# Changes to an antibody Fv against a PaaX-like protein

The starting design is an antibody Fv that sits across a mostly helical surface of a PaaX-like C-terminal domain-containing protein from Nocardioidaceae.

Target: MTWNQTHERYRLLNEAEAELRSGVARRLPWSPAHAEAFGTPERLAQALRHRWRIRFQAQLDPTLSQEEYEATFADLLADLAPLMGRIGTHEFREELADASA

Starting design: VH: QVQLVQSGAEVKKPGASVKVSCKAFGYTFTSYIIHWVRQAPGQGLEWVGWIEDVLGDTNYAQKFQGRVTMTRDTSISTAYMELSRLRSDDTAVYYCARELEKGILGYAMDYWGQGTMVTVSS VL: DIQMTQSPSSVSASVGDRVTIACRASQSIFKVLNWYQQRPGKAPQLLIYAASKLESGVPSRFSGSGSGTDFTLTINSLQPEDFATYYCQQSLFLPATFGGGTKLEIK

In silico complex, binder last:
Amino acid sequence: MTWNQTHERYRLLNEAEAELRSGVARRLPWSPAHAEAFGTPERLAQALRHRWRIRFQAQLDPTLSQEEYEATFADLLADLAPLMGRIGTHEFREELADASA
Amino acid sequence: QVQLVQSGAEVKKPGASVKVSCKAFGYTFTSYIIHWVRQAPGQGLEWVGWIEDVLGDTNYAQKFQGRVTMTRDTSISTAYMELSRLRSDDTAVYYCARELEKGILGYAMDYWGQGTMVTVSS
Amino acid sequence: DIQMTQSPSSVSASVGDRVTIACRASQSIFKVLNWYQQRPGKAPQLLIYAASKLESGVPSRFSGSGSGTDFTLTINSLQPEDFATYYCQQSLFLPATFGGGTKLEIK
């Protein structure tokens, strides 16, 4: 994969996330460029979920106090909320509810 | 039928490098991540890192930082792991495993390659 | 790194027995725990994900339970093919970490 192809995939991913978070896009954006970069809408959705998961895991520090840990966890779940209806599944929403209990 | 097929066994001297391949066959998975896990003879499983197949992002366990490089060639559905400056305690079977999402907070390694034995000896 | 402690390290049992294997995480991993089976000379195979959910094709005699730090794998009515080594694995924190394994041997 070339440097330019990698940059195009990141650009499309960043753009899709911004449109979903701002509410400009009510559905996952999909164009010929997205098809070339990701293949299917599900692979784009998986890329967005993976991006969020990596950000989440980077913030989880096992040396945090219990209170810091719970606050970080709550903040990261709140970060996911704007995207959940577009890139999440019913199973994902159930998992978040269980983790928040 | 999904299958991960790894390259053959390698025998290396200390200080050398090894590059192991992992080729995916069958229906295309929706997973974008390949994990590498090793197992020294008679020992348990140790995570080495992962590579995301579309974007090429990587994450390595700190123990391997600076010695491991994971790459992929999406045109042939193949992932690679290269481990440099080999030493005798790198002797292990190296597995590739495909990630499937198993919820928003986690993942599992559902399909594994057959393993590649890497032996490092003088 | 999150330490995963399995017990026992080995167990001898007979066909038809019920076996329970414990796994403890050094910090809460909620339900983000997987169980793998590894038969001698073979790659590991996924049995259980999310602490208690059976992977497709896994026999119902396998079950998992737990959350937080304490987890169990239970095998009801052991079959000859169940004699293997079992690993728990957390995937919430990076790096992903495995338990030391539990070897299940025929009595």

All structures and binding outcomes here are computed, not measured. HC and LC mark the binder's heavy and light chains, each numbered sequentially; unprefixed residues are the target's.

HC CDR2 lies against Arg9, Phe38 and His50. HC CDR3 reaches Trp52, Phe56 and Phe92, with HC Glu99 salt-bridged to Arg53. The LC covers Gln57, Leu60, Pro62 and Tyr69. Each mutant is made from and compared with the reference, the best design so far.

## HC T30D + HC I33T + HC D53P + LC F93R

Prediction places this mutant far below the reference. It has no reliable pose to interpret. The changes remove side chains that contact His50 (HC Ile33), Arg43 (HC Asp53) and Leu60, Pro62 and Tyr69 (LC Phe93).

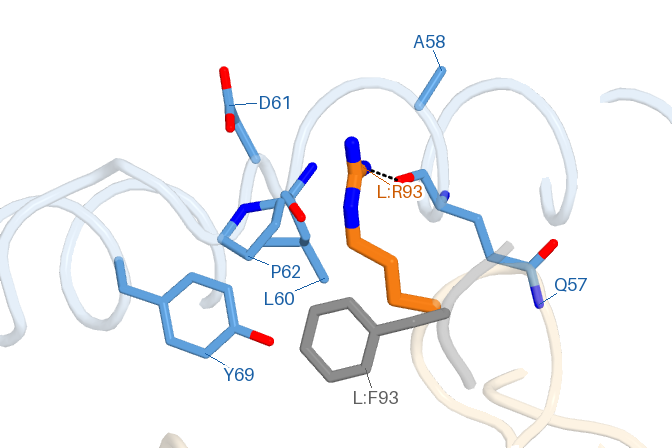
LC F93R near Leu60, Pro62 and Tyr69, with the old side chain gray, the new orange and target residues blue. Here and below, any dashes link polar atoms that lie close in one sampled model; the text goes by what most predictions agree on, which may be fewer bonds.

## HC E52H

Modelled target engagement is greatly improved, and this mutant becomes the reference. Both side chains rest against His50. HC Asp57 moves its hydrogen bond from Tyr10 to His50, and HC Leu55 gains Leu13. Removing a negative charge near HC Asp57 may let the loop settle better.

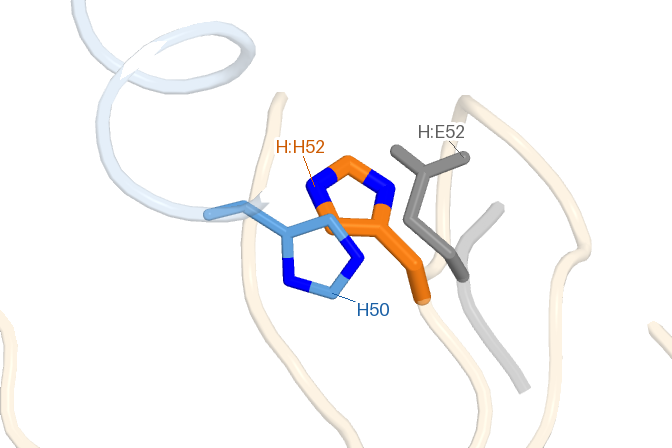
HC E52H beside His50.

## HC T30Y + HC H52L + HC V54W + LC A50H

These changes appear to compromise predicted binding. HC Trp54 gains packing against Phe38 and Ala47, and LC His50 against Glu95, but HC Tyr30 leaves Arg43. HC Leu52 only grazes target His50, which also loses HC Trp50 and HC Asp57, perhaps outweighing the gains.

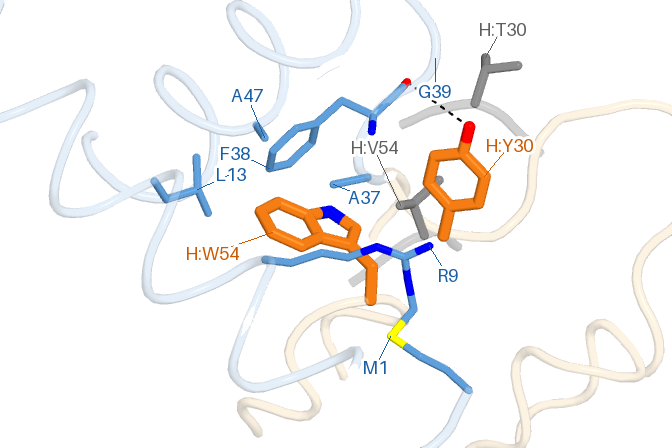
HC V54W + HC T30Y near Arg9, Phe38 and Ala47.

## HC D53P + HC V54L + HC I104F + LC F93L

With these changes, binding is expected to be better, and all four carry forward. HC Ile104 offers a backbone hydrogen bond to Arg53, whereas HC Phe104 bonds to Glu95 and nestles among Trp52, Leu77, Leu80, Phe92 and Leu96. This hydrophobic pocket plausibly suits the larger ring, though credit cannot be assigned. HC Leu54 meets Arg9, LC Leu93 trades Tyr69 for Gln57, and HC Glu101 gains a salt bridge to Arg49.

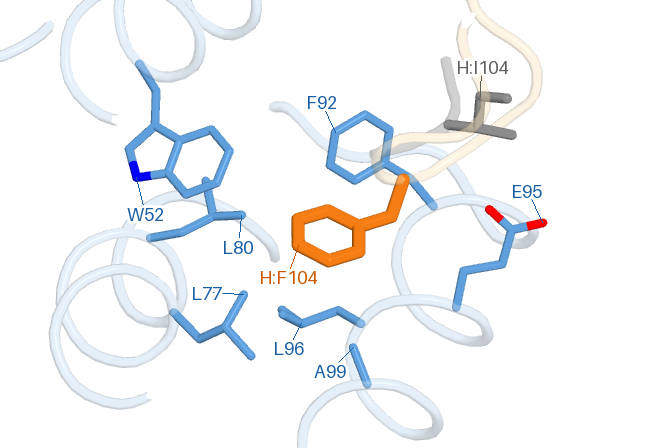
HC I104F among Trp52, Leu80 and Phe92.

## HC H52E + HC P53D + HC L54V + HC F104I

The computed effect of restoring the starting HC is detrimental. HC Glu52 keeps His50 but lacks the histidine's hydrogen bond to Gln46. HC Ile104 retains only Glu95 and Leu96 in the pocket. New contacts from HC Val54 to Phe38 and Ala47 apparently fail to compensate.

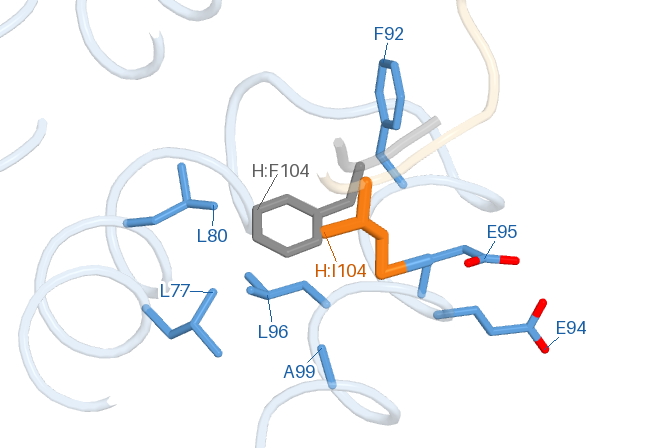
HC F104I near Phe92, Glu95 and Leu96.

## HC L54V + HC F104I + LC E55H + LC L93F

Predicted binding is severely impaired. HC Ile104 merely skims the pocket, HC Val54 swaps Arg9 for Phe38, and LC Phe93 regains Tyr69 while LC Gln27 loses Leu64. The vacated pocket may contribute. Neither residue at LC 55 has a steady target contact.

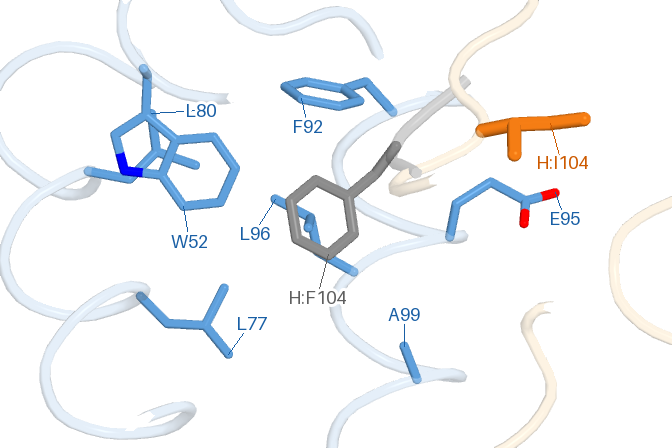
HC F104I near Trp52, Leu80 and Phe92.

## HC L54V + HC F104I + LC E55H + LC L93R

Modelling puts this mutant far below the reference. Here HC Ile104 stays in the pocket, so vacancy cannot be the explanation. LC Arg93 hydrogen-bonds to the Leu60 backbone but gives up leucine's packing there, and LC Gln27 and LC Ser28 lose Tyr69, suggesting a loosened LC grip.

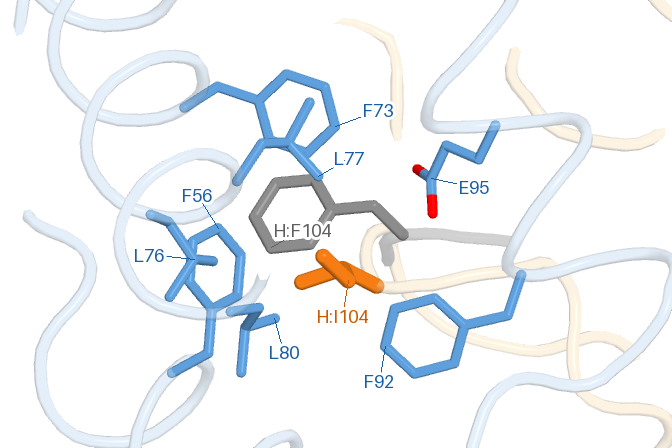
HC F104I near Phe56, Leu77 and Phe92, with the old binder overlaid on the new pose.

## HC T30D + HC G56D + HC K102V + LC K31S

Computed engagement is improved, making this the reference. The changed positions touch the target lightly at most, before and after, so their contacts do not explain the gain. Elsewhere, HC Leu54 adds a backbone hydrogen bond to Arg9, and HC Phe104 shifts from Leu77 toward Arg49. A more negative binder may suit this arginine-rich surface.

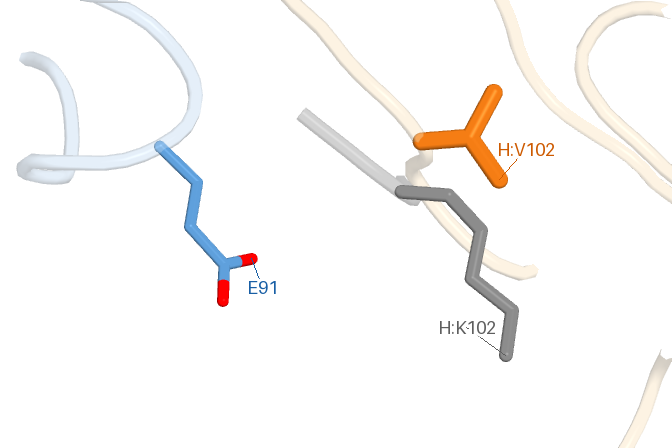
HC K102V near Glu91.

## LC F30L

This change appears to weaken modelled binding. LC Phe30 spans Tyr69 and Phe73; leucine keeps Phe73 and reaches Ala99 but loses Tyr69. A broad ring probably bridges the two target aromatics better.

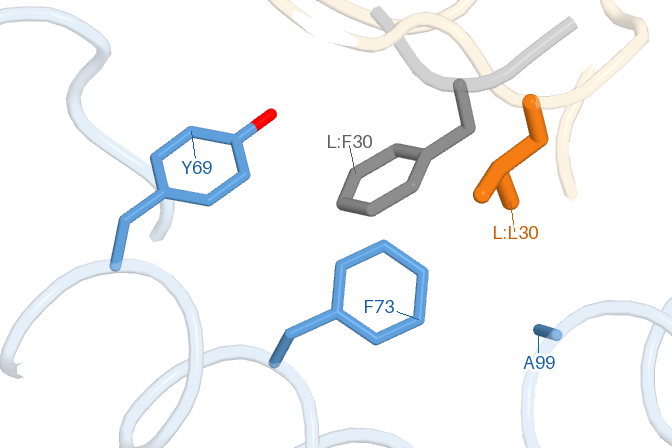
LC F30L beside Tyr69, Phe73 and Ala99.

## LC L92E

With this change, binding is expected to be far poorer. LC Leu92 leans on Phe56 and hydrogen-bonds to Gln57 through its backbone. Glutamate exchanges both for a hydrogen bond to Tyr69, probably too little to repay placing a charge in hydrophobic surroundings.

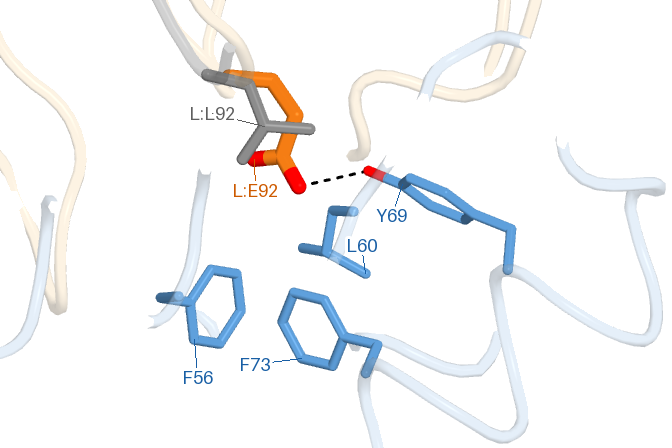
LC L92E among Phe56, Leu60 and Tyr69.

## LC L93F

The predicted effect is unfavorable. Phenylalanine keeps Leu60 and Pro62 and trades Gln57 for Tyr69. Despite gains elsewhere, LC Gln27 loses its hydrogen bonds to the Pro62 and Leu64 backbone. The smaller leucine may leave room for that pairing.

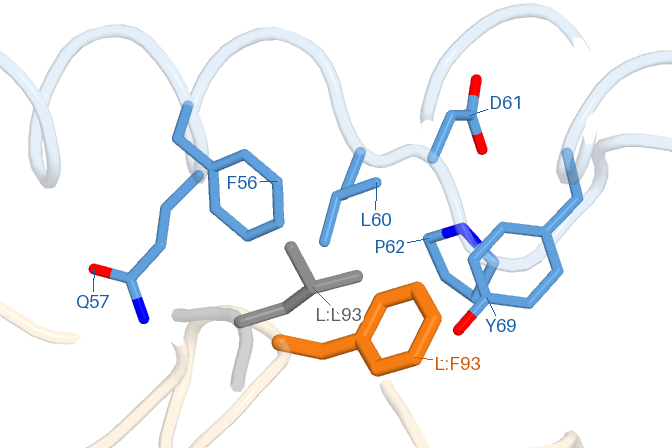
LC L93F near Gln57, Pro62 and Tyr69.

## HC I33D + HC H52Q + HC L105K + LC Q27V

Modelled binding is greatly impaired. HC Asp33 gains a hydrogen bond to His50 and a salt bridge to Arg53. However, HC Gln52 loses Gln46, and LC Val27 cannot make glutamine's hydrogen bonds. HC Lys105 loses Trp52 and brings a probably costly charge beside Phe56 and Phe73.

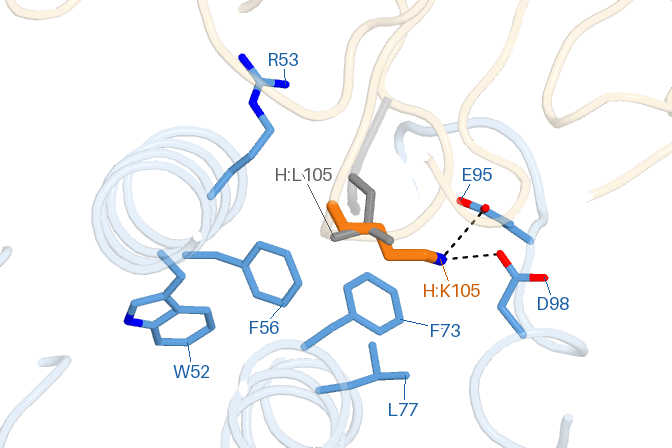
HC L105K among Trp52, Phe56 and Phe73.

## HC S31T + HC H52Y + HC F104Y + LC S91K

The calculation ranks this mutant far below the reference. HC Thr31 gains a backbone bond to Gln46 while HC Tyr52 loses histidine's bond there. HC Tyr104 keeps Phe92 but leaves Leu80, Met84 and Ile87. LC Lys91 sits near Arg53, which likely repels it.

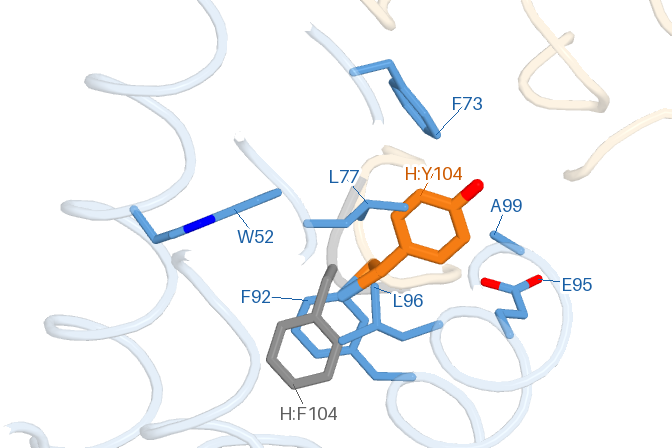
HC F104Y near Phe73, Leu77 and Phe92.

## HC L54F + HC E99W + HC E101Y + LC Q27Y

Predicted engagement is sharply reduced, and the pose shifts. HC Phe54 adds Arg43, and LC Tyr27 keeps only Pro62. Replacing HC Glu99 and HC Glu101 removes the salt bridges to Arg53 and Arg49, a loss that aromatic bulk seemingly cannot offset.

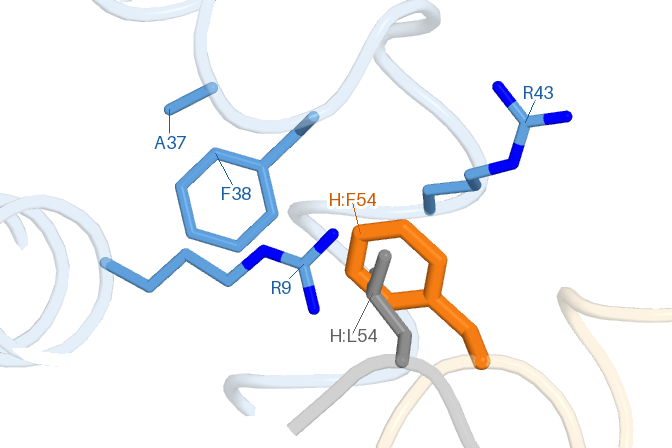
HC L54F beside Arg9, Phe38 and Arg43.

## HC E99S + HC F104Y + LC S28D + LC F30Y

These changes appear to compromise computed binding severely. In a shifted pose, HC Ser99 loses Arg53, which HC Glu101 picks up. HC Tyr104 leaves Leu80 and Met84, and LC Tyr30 loses Tyr69. LC Asp28 lies near Glu70, possibly adding repulsion.

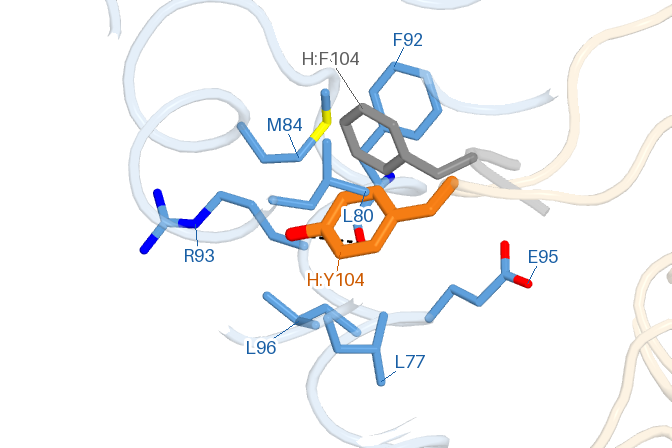
HC F104Y near Leu77, Phe92 and Leu96.

## HC L55F + HC E101K + HC F104Y + LC S91H

With these changes, binding is expected to be much poorer. The binder shifts, HC Phe55 loses Arg9 and Tyr10, and HC Tyr104 contacts only Ala81 and Met84. HC Lys101 reverses the charge that pairs with Arg49, a plausible part of the cost.

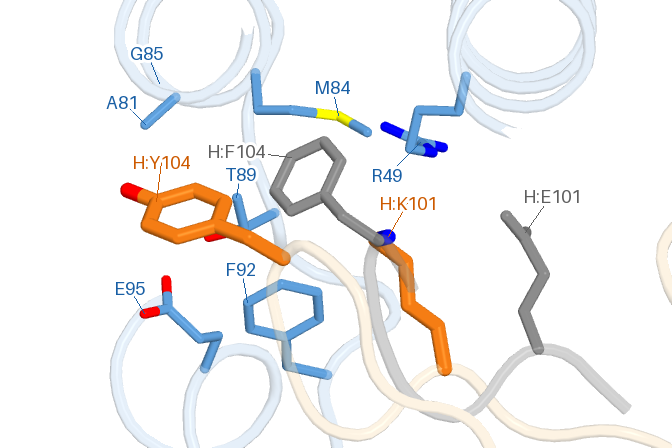
HC F104Y + HC E101K near Arg49, Met84 and Phe92.

## HC H52L + HC L54H + HC F104D + LC L93W

The modelled effect is strongly detrimental. No dependable pose emerges, so new contacts are unknown. Aspartate probably fits poorly where HC Phe104 meets Leu80, Met84 and Phe92, and HC Leu52 has no polar side chain to offer Gln46.

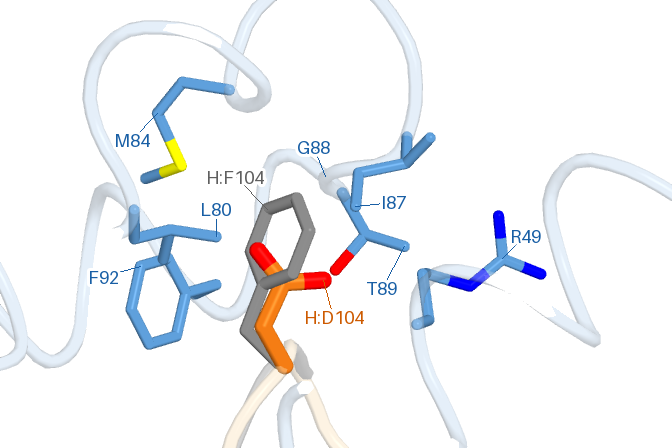
HC F104D near Leu80, Met84 and Phe92.

## The resulting design

The best design, predicted to bind far better than the start, carries HC T30D + E52H + D53P + V54L + G56D + K102V + I104F and LC K31S + F93L.

Final design: VH: QVQLVQSGAEVKKPGASVKVSCKAFGYTFDSYIIHWVRQAPGQGLEWVGWIHPLLDDTNYAQKFQGRVTMTRDTSISTAYMELSRLRSDDTAVYYCARELEVGFLGYAMDYWGQGTMVTVSS VL: DIQMTQSPSSVSASVGDRVTIACRASQSIFSVLNWYQQRPGKAPQLLIYAASKLESGVPSRFSGSGSGTDFTLTINSLQPEDFATYYCQQSLLLPATFGGGTKLEIK

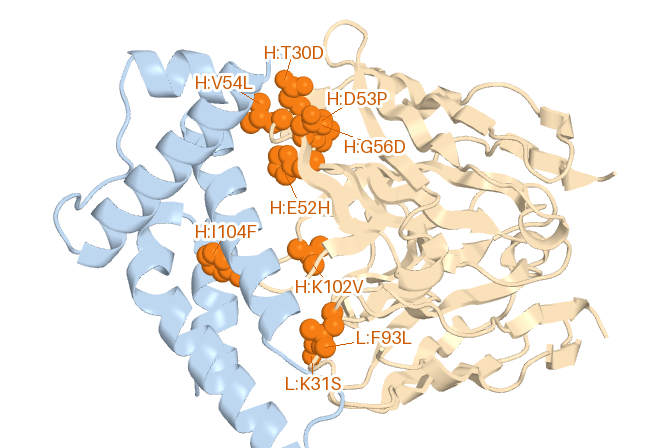
The final complex, with the target pale blue, the binder pale orange and changed side chains as orange spheres.

## What the target wants

Single changes give the clearest lessons. The predictions favor histidine over glutamate at HC 52 beside His50, phenylalanine over leucine at LC 30 across Tyr69 and Phe73, leucine over glutamate at LC 92 against Phe56, and leucine over phenylalanine at LC 93 by Pro62.

Combined changes suggest, less firmly, a preference for a hydrophobic center, with HC Phe104 in the Leu80, Met84 and Phe92 pocket and HC Leu105 against Trp52 and Phe56. Around it, they favor acids at HC 99 and HC 101 for Arg53 and Arg49, leucines at HC 54 and HC 55 along Arg9, and LC Gln27 to bond the target backbone.

The predictions disfavor charges in the hydrophobic patches, positive residues facing Arg49 or Arg53, and bulk that sacrifices polar pairings. Every mutant with HC Tyr104 also fares far worse, though always alongside other changes.